Side-chain edits at a nanobody interface with FabG

The surface covered by the nanobody comprised a helix, the loop following it, and neighbouring strands and loops of the 3-oxoacyl-[acyl-carrier-protein] reductase FabG from the Klebsiella/Raoultella group. All structures and binding outcomes were computed, and none was measured.

Target sequence: MSFQHKVAIVTGSTAGIGEVVAEQLHQAGARVIVVGRSREQAERKAKSLSADGRTAAGIACDVSQPEQVRRMIDEVVSRFGRLDLCG

Starting nanobody sequence: QVQLVESGGGSVQAGGSLRLSCAASGSISSFSSMGWYRQAPGKQRELVAAIFSNGITRYADFVKGRFTISRDNAKNTVYLQMNSLKPEDTAVYYCKATRERDPGSFEVDHYWGQGTQVTVSS

Backbone model:
Amino acid sequence: MSFQHKVAIVTGSTAGIGEVVAEQLHQAGARVIVVGRSREQAERKAKSLSADGRTAAGIACDVSQPEQVRRMIDEVVSRFGRLDLCG
Amino acid sequence: QVQLVESGGGSVQAGGSLRLSCAASGSISSFSSMGWYRQAPGKQRELVAAIFSNGITRYADFVKGRFTISRDNAKNTVYLQMNSLKPEDTAVYYCKATRERDPGSFEVDHYWGQGTQVTVSS
Repeated sequence: MSFQHKVAIVTGSTAGIGEVVAEQLHQAGARVIVVGRSREQAERKAKSLSADGRTAAGIACDVSQPEQVRRMIDEVVSRFGRLDLCG
Repeated sequence: QVQLVESGGGSVQAGGSLRLSCAASGSISSFSSMGWYRQAPGKQRELVAAIFSNGITRYADFVKGRFTISRDNAKNTVYLQMNSLKPEDTAVYYCKATRERDPGSFEVDHYWGQGTQVTVSS
């Protein structure tokens, strides 16, 4: 299975295990959306993966709140027009 | 030059149906997504439904199974079948398409139609 060019949302990815998953998917060729409750931390991590923003982006979301998850998915659709993986 | 032209809007009583069409001036296989947004007076534009190049669809929660998005690549057209319409569905409906500027890039071009009015009276 190739992750090349896929768009993957990785929740809890500003630190810990989620951060490692995001880094590994990015290394495998995926475009990665870094998700955390802090917009600043999510954007900072995304920039560390992709300084020009071409292959990583950050979004704030408290994943314990279903309405915020819905808004996050809608933002991904509106900004990037693609969604392949969510984890 | 990409052009999106919506049609099929109009007035209908609650419980009725409408089918919106969005014809693209070029091949829709080049778009990463196509979809429908709506905007009621005084409200922000919101996603209604999207269909991605891989065939996966996404619907807003308020749709609740009442609308179906589909595409016909041969006709370069995307449809929104709207059933069981409610007065709160009254809005201008816009077709939207996205195209990736480069393979594997989050940089995308966004294209919008001019909108078609849907009015649902009680």

In the starting model, the binder's CDR3 loop placed Phe106 among target Val7, Arg31 to Ile33, Arg54 to Ala57 and Phe80. CDR2 lay along the target helix at Ile73, Asp74 and Val77, and all three CDRs met at target Gly81, just past the helix end. Each design was made from and compared with the baseline, the best sequence up to that point.

The S33T variant showed a large loss in predicted affinity. Binder Ser33, in CDR1, had rested against target Gly81, whereas the variant could not be placed reliably. The added methyl group may have been hard to accommodate so near the target backbone.

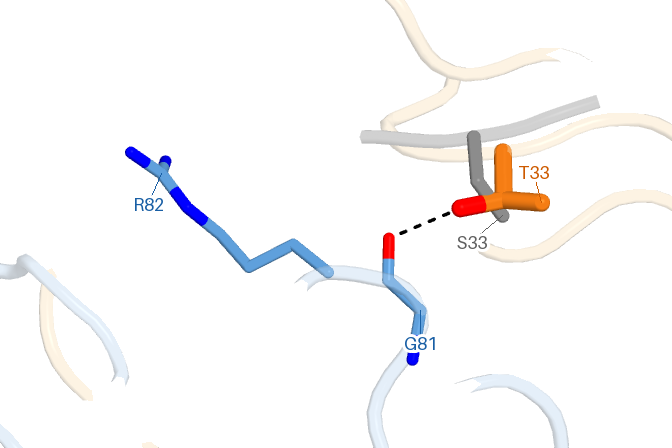
S33T beside target Gly81 and Arg82, with the old side chain in gray, the new one in orange and target residues in blue. Here and below, any dashes link polar atoms that lie close in one sampled model; a bond that most other predictions lack is treated as absent in the text.

S105E reduced predicted binding. Binder Ser105, in CDR3, had hydrogen-bonded to target Arg31 through its backbone, and no dependable arrangement emerged with glutamate. Nearby target arginines were evidently not enough to make an acidic side chain useful here.

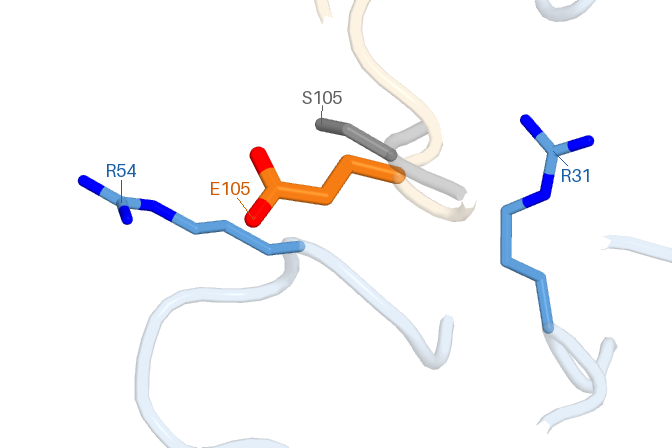
S105E with target Arg31 and Arg54.

Binding was next modelled for S33T+T98P+P103F, which hurt it severely. Binder Ser33 and Thr98 had contacted target Gly81, and binder Pro103 had contacted target His5, but the new placement was uncertain. Adding one proline and removing another could have reshaped CDR3, although S33T alone had already produced a large loss.

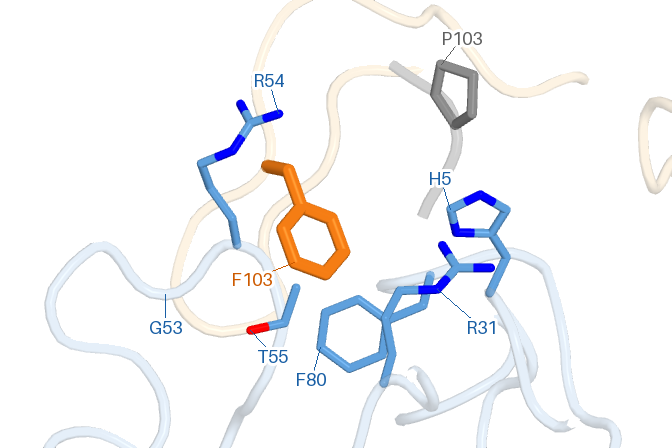
P103F, overlaid on the baseline pose, with target His5, Arg31 and Arg54.

For T98I, the computed verdict was a gain. In CDR3, binder Thr98 had touched only target Gly81, while isoleucine also reached Ser78 and Phe80. The larger nonpolar side chain probably covered the helix end better, outweighing the loss of a salt bridge from binder Glu100 to target Arg82 and of packing between binder Val108 and target Phe80. T98I entered the baseline.

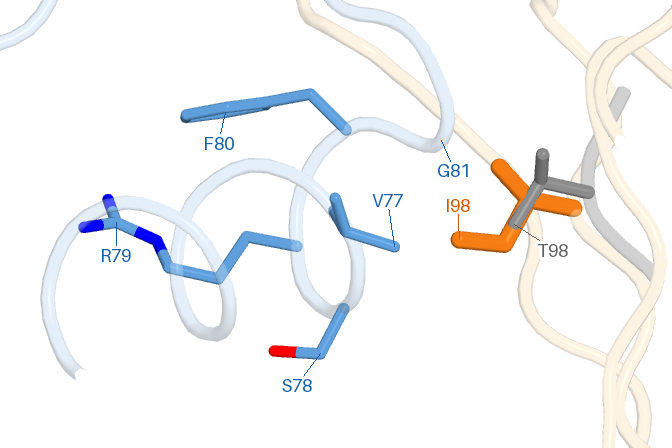
T98I with target Ser78, Phe80 and Gly81.

The modelled interface of S32N+R58Y+E100R was far poorer than that of the baseline. Binder Ser32 had hydrogen-bonded to the backbone of target Gly81, and binder Arg58 and Glu100 had formed salt bridges with target Asp74 and Arg31, respectively. No trustworthy pose was obtained. E100R plausibly turned attraction into repulsion, but its share of the loss was not isolated.

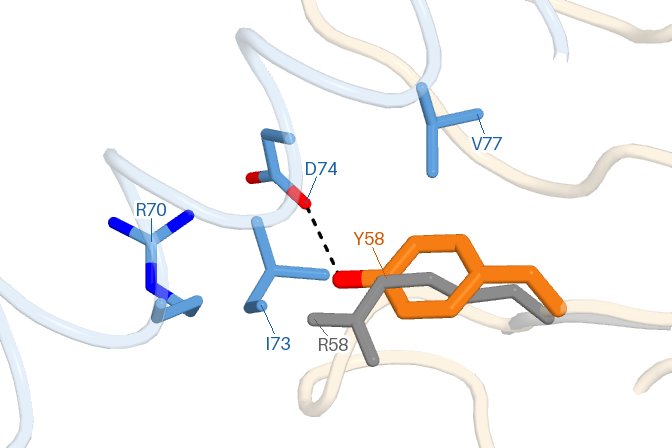
R58Y with target Arg70, Ile73, Asp74 and Val77.

The F106W variant was predicted to associate far less readily than the baseline. Binder Phe106 had filled a largely nonpolar site between the target strands and Phe80, while pairing its backbone with that of target Arg54. With tryptophan the binding mode was unresolved, suggesting that the larger ring system did not fit.

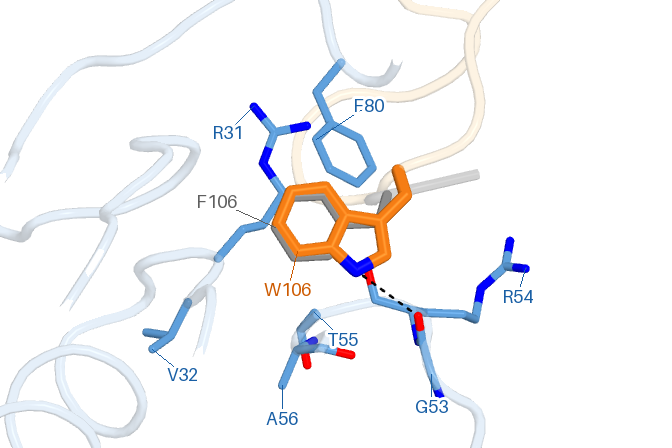
F106W with target Arg31, Arg54, Ala56 and Phe80.

S33D+F106S+H110Q gave a large loss in computed affinity. The edits altered the binder residues facing target Gly81, the nonpolar site and target Arg79, respectively, and the resulting complex was too uncertain to assign contacts. Removing the phenyl ring was a likely cause, though the other edits may have contributed.

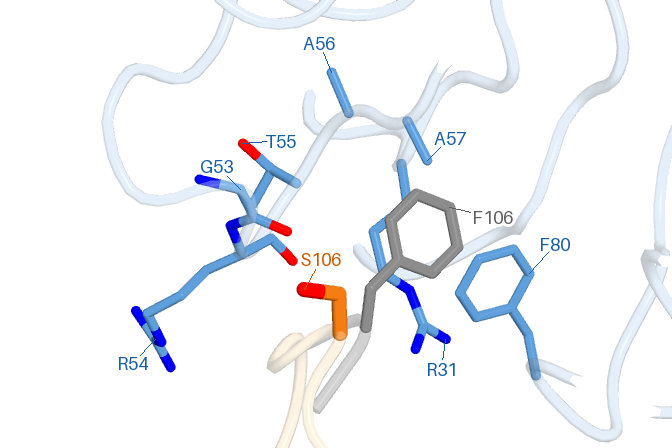
F106S, overlaid on the baseline pose, with target Arg31, Arg54, Ala56 and Phe80.

The effect of F52L was to strengthen predicted binding. In CDR2, binder Phe52 had packed against target Val77 and Gly81, whereas leucine only grazed these residues, Arg82 and Leu83. Elsewhere, binder Tyr37 gained a hydrogen bond to target Ser78, binder Asn54 gained one to the backbone of target Leu83, and binder Glu100 recovered its bridge to target Arg82. The smaller side chain may have let its neighbours settle closer. F52L was retained alongside T98I.

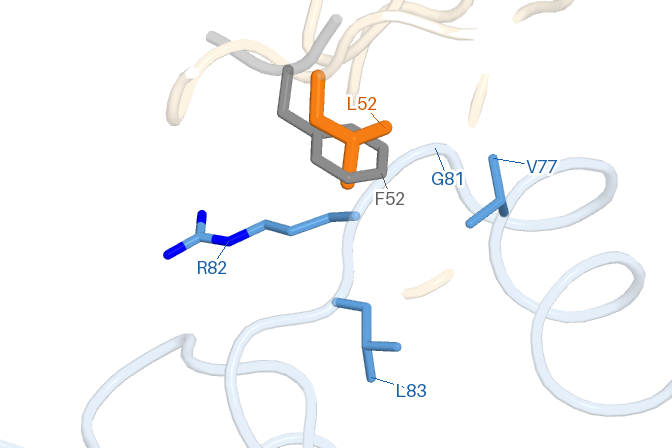
F52L with target Val77, Gly81, Arg82 and Leu83.

When S32P+N54H+K96R was evaluated, predicted binding suffered greatly. Binder Pro32 and His54 made only glancing contacts in place of hydrogen bonds to the target backbone at Gly81 and Leu83, and the bridge to target Arg82 disappeared. Binder Arg96 preserved the bond that lysine had made to the backbone of target Ser78, so the other two edits seemed the likelier causes.

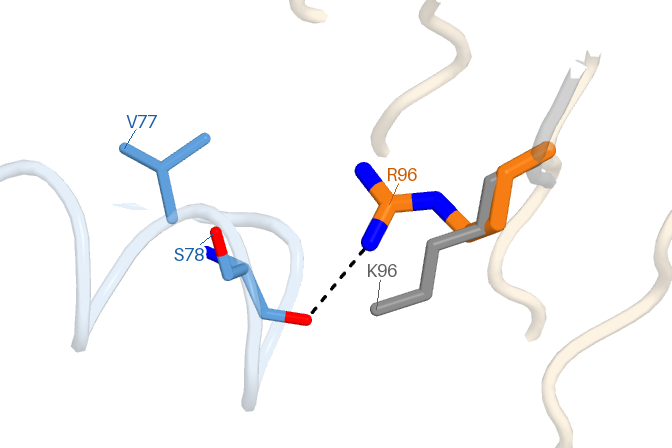
K96R with target Val77 and Ser78.

The prediction for R58E+Y59W+I98L was a large loss. Binder Glu58 put a negative charge beside target Asp74, formerly a salt-bridge partner. Binder Trp59 lacked the earlier backbone hydrogen bond to target Arg70, and binder Leu98 still touched target Phe80 but no longer Gly81. Hydrogen bonds from binder Ser32 and Tyr37 also vanished. Charge repulsion was a plausible contributor, but could not be separated from the rest.

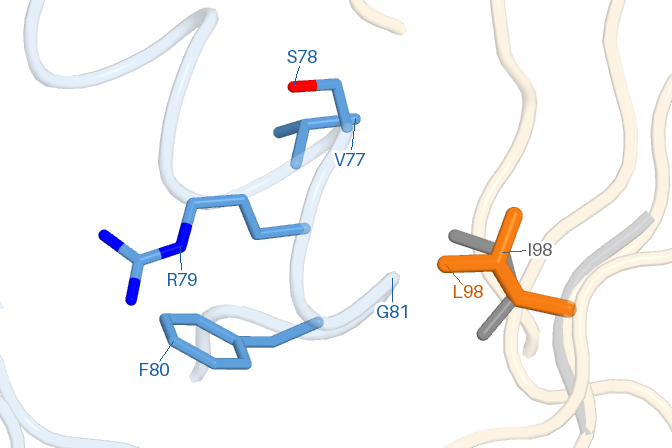
I98L with target Ser78, Phe80 and Gly81.

S33T, now applied to the baseline containing F52L+T98I, gave a worse predicted interface. Binder Thr33 kept serine's contact with target Gly81 and added a hydrogen bond to its backbone, but binder Asn54 lost its bond to target Leu83. A second setback for threonine suggested that extra bulk here disturbed the surrounding fit.

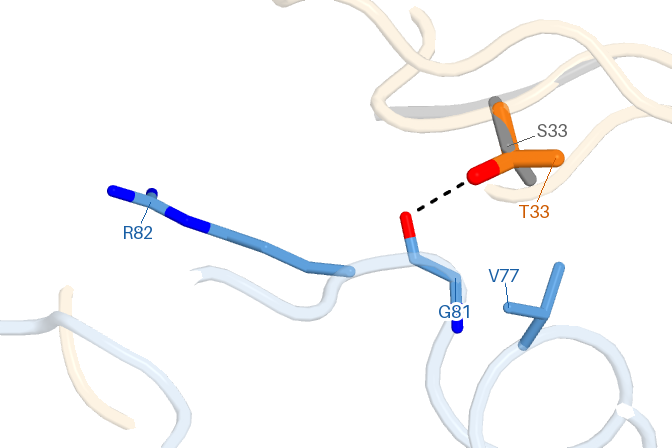
S33T with target Val77, Gly81 and Arg82.

The target was predicted to associate more readily with R58H+I98M+E107Y than with the baseline. Binder His58 replaced the salt bridge to target Asp74 with a hydrogen bond, packed against target Val77 as well as Ile73, and removed a positive charge near target Arg70. Binder Met98 spanned target Ser78 to Gly81, where isoleucine had by then contacted only Phe80 and Gly81. Binder Tyr107 gave up glutamate's salt bridge to target Arg54 but still lay against that residue, and it hydrogen-bonded to the backbone of target Asp52. Together these changes apparently outweighed the loss of the binder's Ser32 hydrogen bond and its bridge to target Arg82. All three were carried forward, with no single edit shown to be responsible.

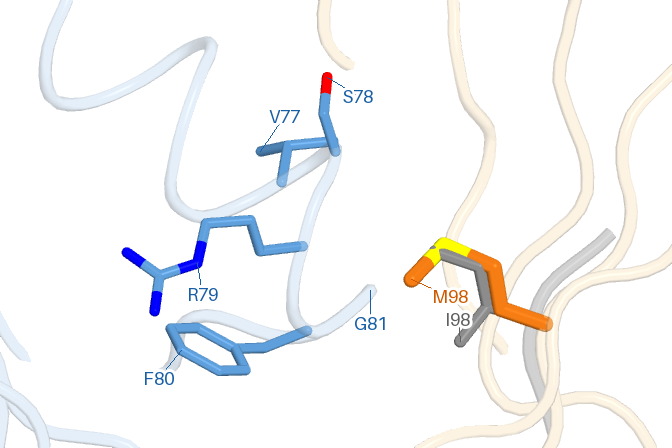
I98M with target Ser78, Arg79, Phe80 and Gly81.

Y107L produced a large drop in predicted affinity. Binder Leu107 still leaned on target Arg54 but lacked tyrosine's hydrogen bond to the backbone of target Asp52. Nonpolar contact alone therefore seemed insufficient at this CDR3 position.

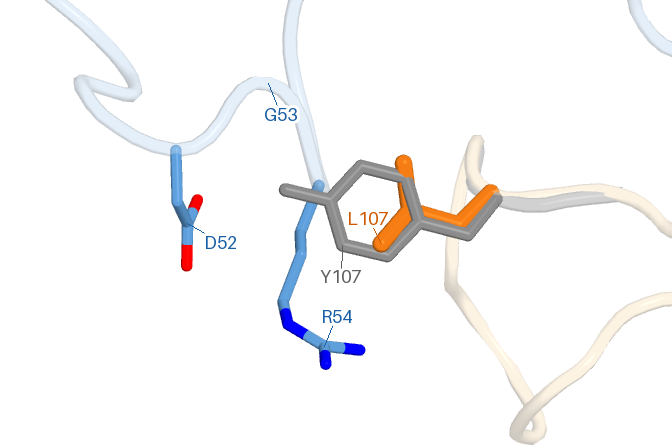
Y107L with target Asp52, Gly53 and Arg54.

G104W sharply weakened modelled binding. Binder Gly104 had only brushed the target, and tryptophan added packing against target His5. The bridge to target Arg82 returned, but binder Tyr107 lost its bond to target Asp52. The bulky residue may have shifted a CDR3 conformation that depended on glycine's flexibility.

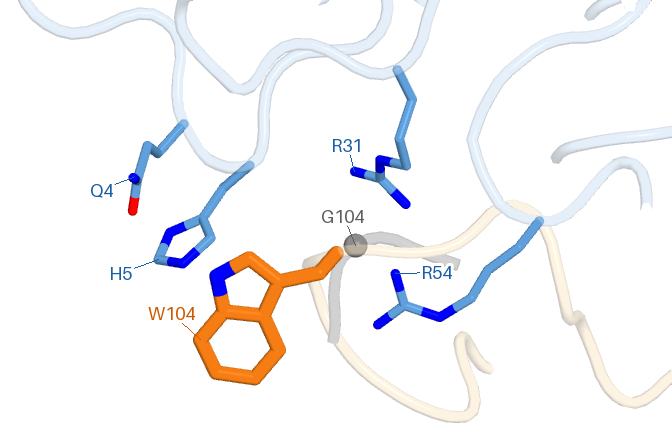
G104W with target Gln4, His5, Arg31 and Arg54.

Binding was computed for F106L, which impaired it. Binder Leu106 kept the backbone pairing with target Arg54 but no longer reached target Val7, Val32 or Ala57, and binder His110 lost contact with target Arg79. New contacts from binder Glu100, Gly104 and Tyr107 did not compensate, probably because leucine left the nonpolar site underfilled.

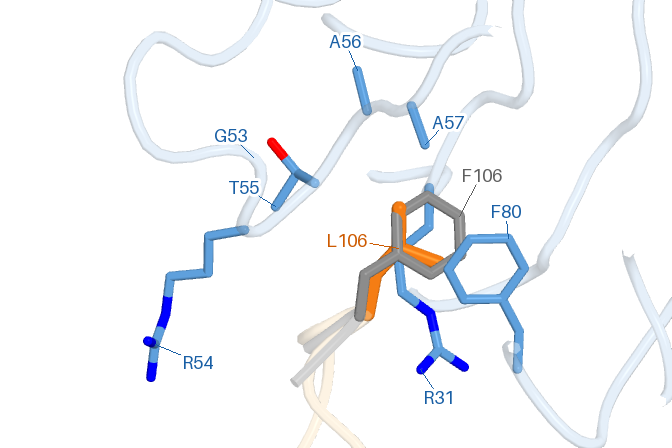
F106L with target Arg31, Arg54, Ala57 and Phe80.

For S32H, the predicted result was a gain. In CDR1, binder Ser32 had been left in only faint contact with target Phe80 and Gly81. Histidine hydrogen-bonded to the backbone of the former and packed against the latter, presumably because its polar ring reached farther. The edit was kept.

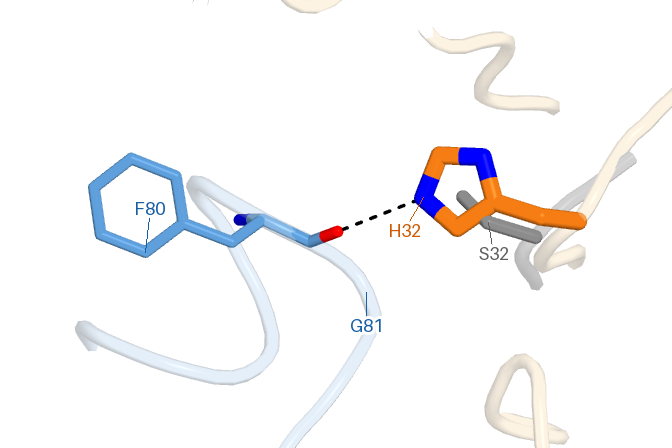
S32H with target Phe80 and Gly81.

The best design overall carried S32H+F52L+R58H+T98M+E107Y relative to the start. It had a confidently modelled interface and was predicted to bind far better than the starting nanobody.

Final sequence: QVQLVESGGGSVQAGGSLRLSCAASGSISSFHSMGWYRQAPGKQRELVAAILSNGITHYADFVKGRFTISRDNAKNTVYLQMNSLKPEDTAVYYCKAMRERDPGSFYVDHYWGQGTQVTVSS

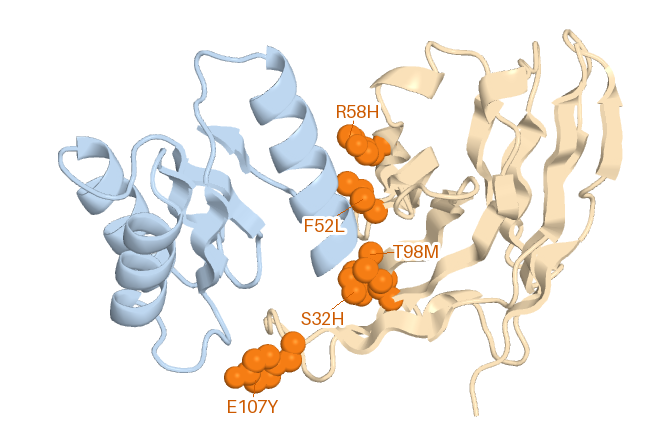
The final complex, with the target in pale blue, the binder in pale orange and side chains differing from the start as orange spheres.

Overall, the predictions favored a binder that filled the target's nonpolar site and covered the helix end. Binder position 106 called for phenylalanine over either leucine or tryptophan. Around target Ser78 to Gly81, the preferred binder residues were histidine at 32, a small serine at 33, leucine at 52 and a nonpolar side chain at 98, either isoleucine or, within a combined edit, methionine. Binder His58, likewise tested only in combination, suited a helix face bearing both charges, with support from binder framework residues Tyr37, Leu47 and Asp61. Hydrogen bonds to the target backbone recurred, notably from binder His32, Lys96 and Tyr107, and binder Glu100 remained paired with target Arg31.

The predictions argued against added bulk at binder positions 33 and 104, glutamate at 105 and leucine at 107, and less directly against charge reversal at 58 or 100. The salt bridge to target Arg82 came and went in both better and worse designs, so the fit of the whole interface appeared to be a better guide than the gain of any one contact.